The target was reactive intermediate/imine deaminase from Clostridiaceae.

Target sequence: MKREISIDSCALAQGPYVQGLVYNGMIYASQIGIDKEGNLVEGGIKEQTKQIMENFKLILESEDSSMDKIIQCTIYIVNMEDAPLMNEVYASYFTKPYPSRCCVQAAGMSGGAVVEMSITAAI

Starting nanobody, numbered sequentially along the chain: EVQLVESGGGLVQPGGSLTLSCAASGFTVSDNYMAWYRQAPGKKRELVAGISISDVIKYMDSVKGRFTISRDNAKNSVYLQMNSLRAEDTAVYYCATVLWYPSPRYGWDFKYLWGQGTLVTVSS

All structures and binding changes here were computed rather than measured, reflecting how a prediction model judged each variant's interface.

## Trial 1: W100L

W100L left predicted affinity about level with the starting design. In the binder's CDR3, Trp100 rested against target Tyr17, whereas the smaller leucine found no stable partner. That aromatic contact apparently contributed little, and the starting design remained the current lead.

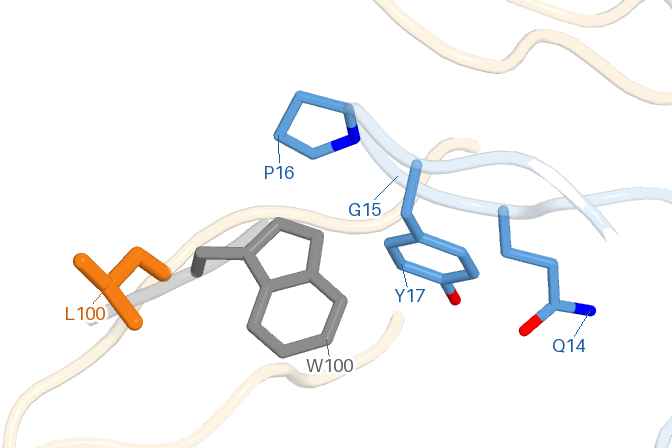
W100L near target Gln14, Gly15, Pro16 and Tyr17, with the old side chain gray, the new one orange and target residues blue. The close-ups each come from a single predicted structure, whose polar contacts are dashed; a bond that most other predictions lack is treated as absent in the text.

## Trial 2: N32Q/S52T

With N32Q/S52T built in, the nanobody was predicted to be a far looser partner. Position 32 in CDR1 made no lasting target contact in either form. In CDR2, Thr52 lay against target Leu12 as serine had, but binder Val56 lost its contact with that leucine. Threonine's extra methyl may have crowded the site, although neither substitution was tested alone.

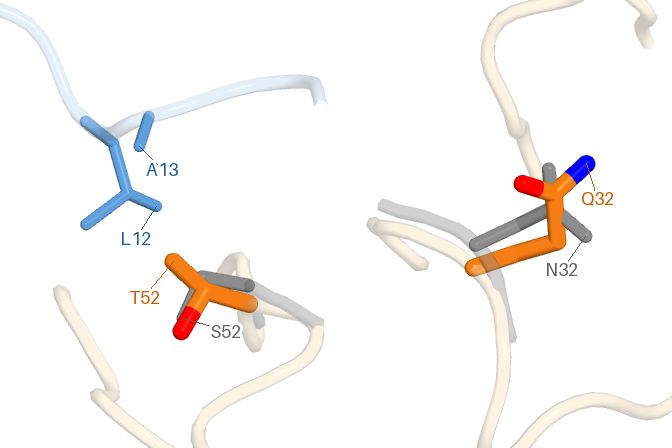
N32Q/S52T, with target Leu12 and Ala13.

## Trial 3: Y106G

When Y106G was made, modelled recognition of the target continued essentially unaltered. Removing this CDR3 ring left only a glancing contact with target Gly108, while the backbone of binder Trp108 gained a hydrogen bond to target Ser110. Either the ring mattered little or the new bond compensated. The substitution was not kept.

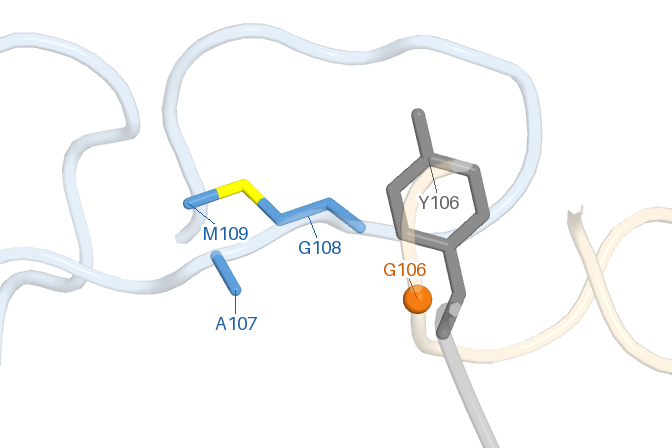
Y106G beside target Ala107, Gly108 and Met109.

## Trial 4: G50E

G50E modified CDR2, and predicted affinity fell. Glycine had only grazed target Leu12. Glutamate packed against it, but binder Tyr33 no longer did. Trading an aromatic neighbor for a charged one probably suited the hydrophobic leucine poorly, and Gly50 stayed.

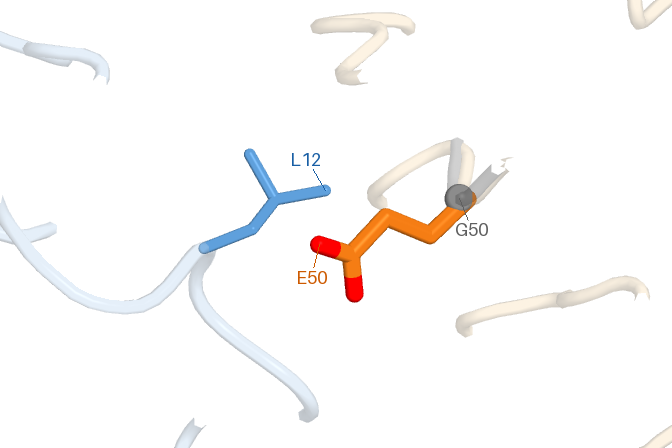
G50E beside target Leu12.

## Trial 5: F110D

For F110D, the affinity prediction was an improvement over the current lead. Phe110 in CDR3 had leaned on target Ser110 and Gly111, whereas aspartate made no persistent contact. Binder Asp109 also lost its hydrogen bond to the Gly111 backbone, but binder Lys111 gained one to target Gln14.

Replacing a hydrophobic ring with a side chain that prefers water may have let the loop settle more favorably. F110D was carried forward.

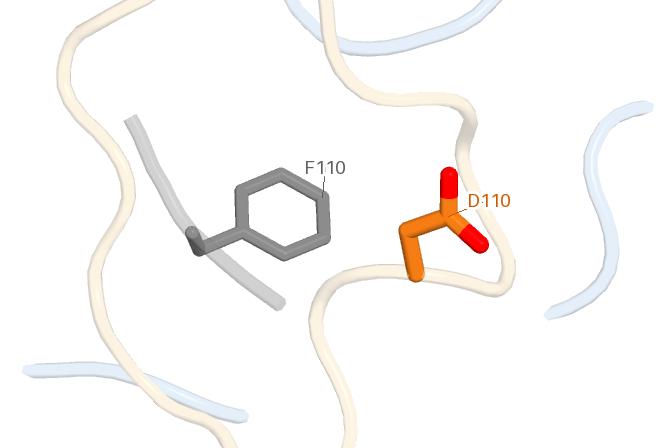
F110D, with the previous binder superimposed on the new pose.

## Trial 6: K111Y

Introducing K111Y gave the target a looser predicted partner than the F110D lead. Tyrosine lay against target Ser110, but lysine's hydrogen bond to target Gln14 disappeared. A flexible donor reaching that amide seemed more useful than a ring packed elsewhere, and lysine was retained.

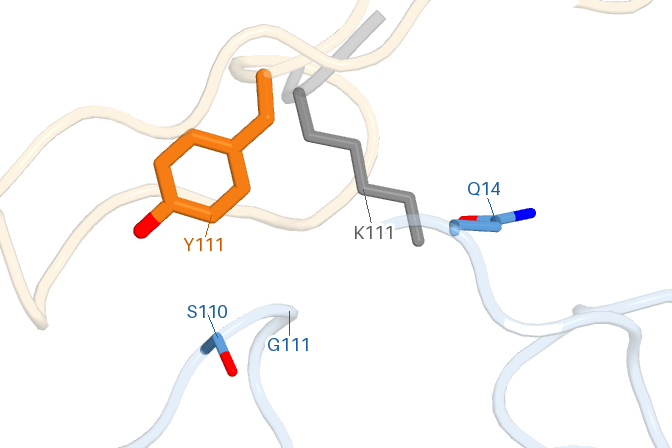
K111Y with target Gln14, Ser110 and Gly111.

## Trial 7: S52T/K111I

With S52T/K111I, predicted recognition deteriorated sharply. Binder Ser52 had contacted target Leu12, and binder Lys111 had bonded to target Gln14, but the variant could not be placed reliably enough to read its contacts. Isoleucine's side chain cannot donate a hydrogen bond, and both variants containing S52T fared badly, so either substitution could have contributed.

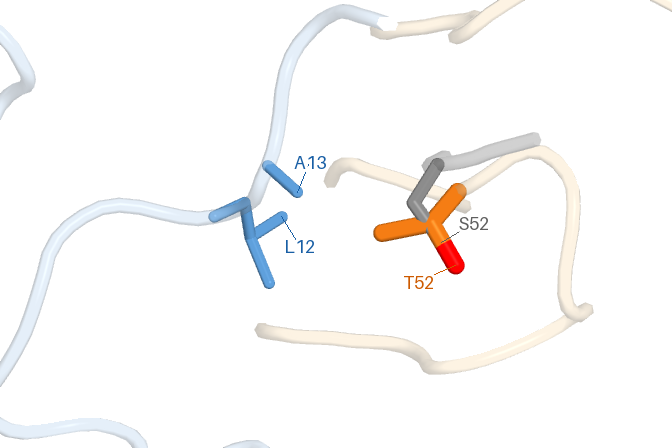
The S52T substitution of this pair, near target Leu12 and Ala13.

## Trial 8: Y33T/G107N

Y33T/G107N altered CDR1 and CDR3, and computed affinity dropped steeply. Thr33 preserved tyrosine's contacts with target Leu12 and Gln14 and added a hydrogen bond to the target's Ala13 backbone. Asn107 lost glycine's faint contact with target Gly111, and the bond from binder Lys111 to Gln14 vanished.

Threonine may have covered the surface less fully than a ring, or asparagine may have disturbed CDR3. The pair was discarded without separating those possibilities.

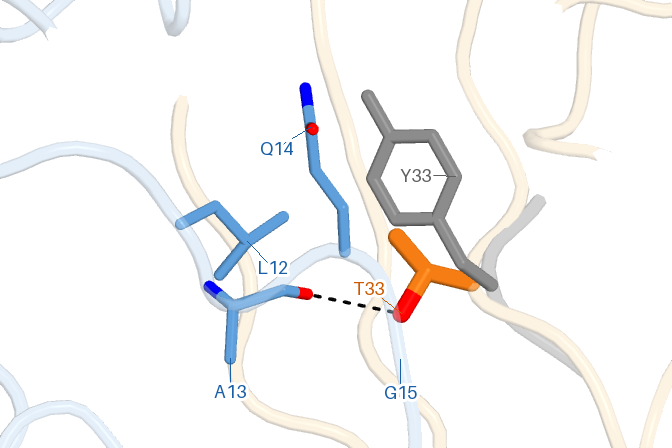
Y33T with target Leu12, Ala13, Gln14 and Gly15.

## Trial 9: I51L

The affinity prediction for I51L showed no real departure from the current lead. Both side chains at this CDR2 position merely brushed target Leu12, so exchanging similar hydrophobic residues plausibly changed little. Ile51 stayed.

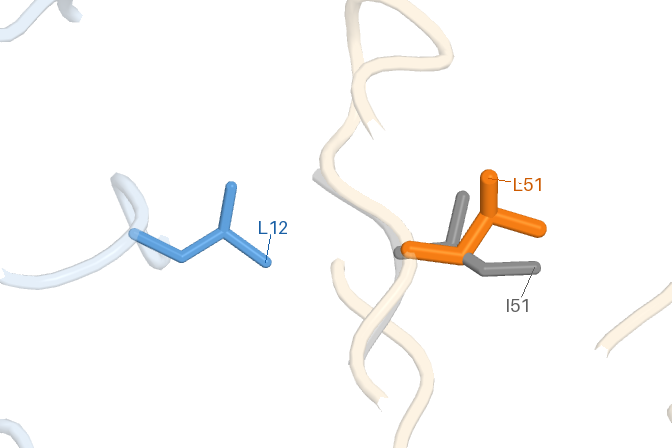
I51L near target Leu12.

## Trial 10: Y106S/G107T

Once Y106S/G107T was engineered in, the nanobody was predicted to be a tighter partner. Both CDR3 positions only skimmed target Gly111 before and after, with Ser106 also brushing target Gly112. The notable gain was at binder Tyr101, which hydrogen bonded to target Tyr17 and packed against both it and target Ser110.

Removing a bulky ring and replacing a flexible glycine may have reshaped the loop to present Tyr101. Y106G had been neutral in an earlier background, but that did not isolate either substitution here. Both joined F110D in the current lead.

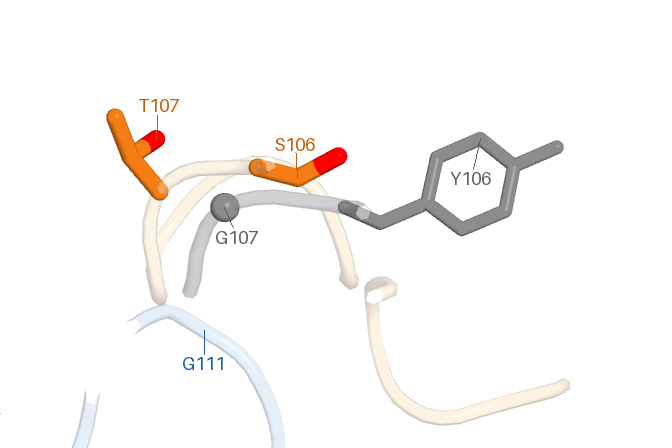
Y106S/G107T beside target Gly111.

## Trial 11: Y101S/W108H

After Y101S/W108H, modelled recognition worsened. In the current lead, binder Trp108 nestled against target Ile32, Ile34, Asn39, Leu40 and Ser110. It also hydrogen bonded to the target's Gly38 backbone and, through its own backbone, to that of Gly111. Histidine offered only a hydrogen bond to Asn39.

Ser101 lost tyrosine's contacts with target Tyr17 and Ser110, while binder Pro102 and Ser103 lost contacts along the target's Ser110–Gly111 segment. Large aromatics probably suited these surfaces better than smaller polar residues, though their individual contributions remained unresolved. Both aromatics were kept.

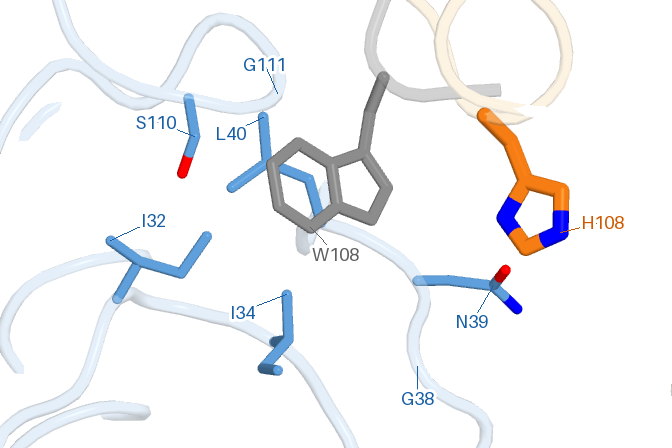
W108H with target Ile32, Ile34, Gly38, Asn39, Leu40, Ser110 and Gly111.

## Trial 12: S103V

S103V changed CDR3, and expected affinity declined. The backbone hydrogen bond between binder Ser103 and target Gly111 was lost, as were binder Tyr101's contacts with target Tyr17 and Ser110. New packing of binder Trp100 against target Gly15 did not make up the difference. Valine's branching likely favored another loop shape, which would explain how a side-chain substitution broke a backbone bond.

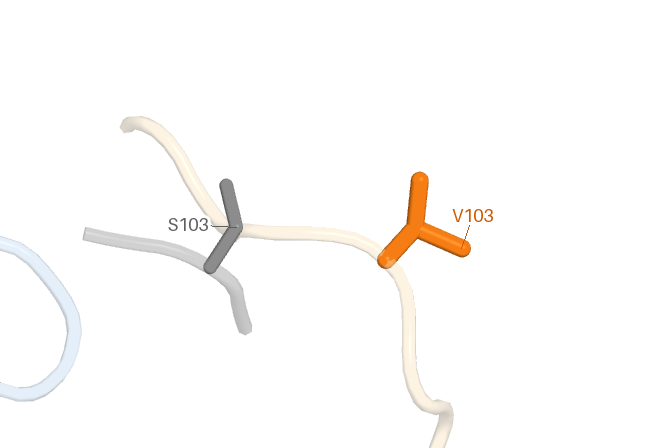
S103V, with the previous binder overlaid on the new pose.

## Trial 13: V56Y

For V56Y, predicted affinity roughly matched the current lead. Val56 in CDR2 touched target Ser6 and Leu12, while tyrosine kept Ser6 and exchanged Leu12 for target Glu4. The position apparently had room for a ring without benefiting from it, and valine stayed. This also suggested that losing the Val56 contact could not alone explain trial 2.

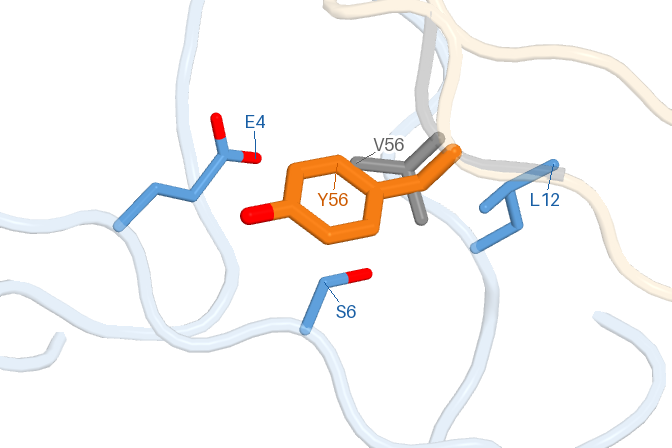
V56Y with target Glu4, Ser6 and Leu12.

## Trial 14: V56S/K58F

Building V56S/K58F into CDR2 produced a looser predicted partner. Binder Lys58 had hydrogen bonded to the backbones of target Asp8, Cys10 and Lys36 while lying against target Leu12. Phenylalanine retained only the packing. Ser56 replaced valine's contacts with a hydrogen bond to target Ser6, and binder Leu47 newly touched target Glu37.

An ammonium group suits a cluster of backbone carbonyls, so losing it was a plausible cause, though V56S may also have mattered. Neither substitution was kept.

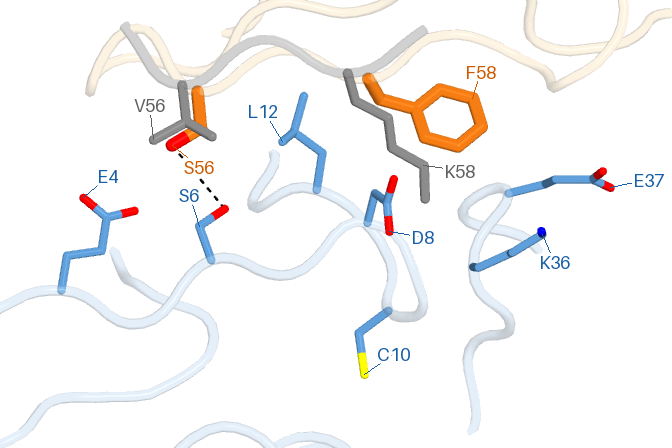
V56S/K58F with target Glu4, Ser6, Asp8, Cys10, Leu12, Lys36 and Glu37.

## Trial 15: S54R/S106L

When S54R/S106L was made, computed recognition became far poorer. In CDR2, Arg54 turned serine's hydrogen bond with target Glu4 into a salt bridge. In CDR3, Leu106 formed a backbone hydrogen bond with target Gly111, which serine had only grazed. However, binder Tyr101 lost its hold on target Tyr17 and Ser110, and binder Trp100 met Tyr17 instead.

As in trial 12, losing the Tyr101 contacts accompanied a decline, suggesting that they outweighed the new bonds. Neither substitution could be blamed individually, and both were dropped.

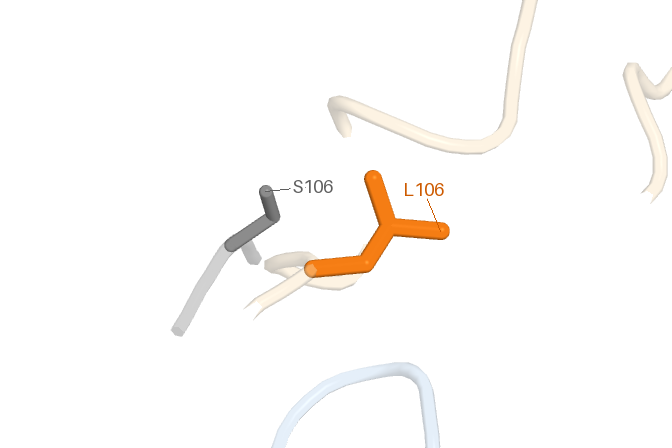
The S106L substitution in the binder.

## The resulting design

The best design came from trial 10 and carried Y106S/G107T/F110D. Its predicted binding was far better than the starting nanobody's, and its interface was modelled with confidence.

Final sequence: EVQLVESGGGLVQPGGSLTLSCAASGFTVSDNYMAWYRQAPGKKRELVAGISISDVIKYMDSVKGRFTISRDNAKNSVYLQMNSLRAEDTAVYYCATVLWYPSPRSTWDDKYLWGQGTLVTVSS

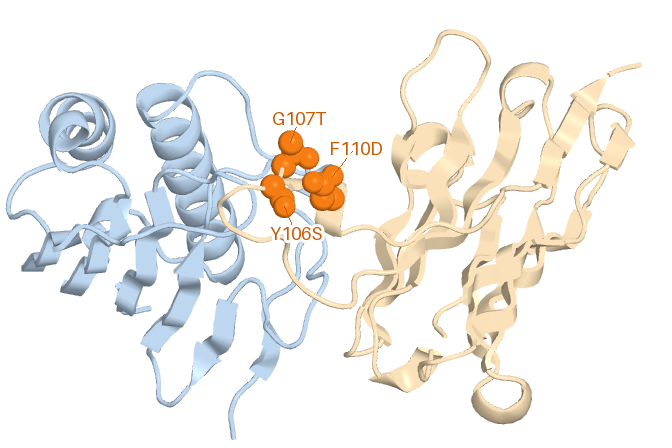
The final complex, with the target pale blue, the binder pale orange and the Y106S/G107T/F110D side chains as orange spheres.

The predictions favored a binder that surrounded target Leu12 with Tyr33, Ser52, Val56 and Lys58, with that lysine also donating hydrogen bonds to the target backbone. Position 50 did better as glycine than glutamate, while position 56 accepted valine or tyrosine. Target Gln14 was served by hydrogen bonds from binder Lys111 and Tyr112. Binder Ser54 bonded to target Glu4, and framework Lys64 formed a salt bridge with target Asp8, although Lys64 and Tyr112 were never varied.

In CDR3, the favored arrangement placed Tyr101 against target Tyr17, Trp108 on the target's hydrophobic Ile32, Ile34 and Leu40 patch, and a small Ser103 along the target's Gly111 backbone. The gains came with small polar or charged residues at positions 106, 107 and 110, which hardly touched the target and probably acted through loop shape. The predictions argued against valine at 103, tyrosine at 111, and combinations that included Thr52, removed Lys58, shrank the aromatics at 33, 101 and 108, or gained new bonds at the expense of Tyr101.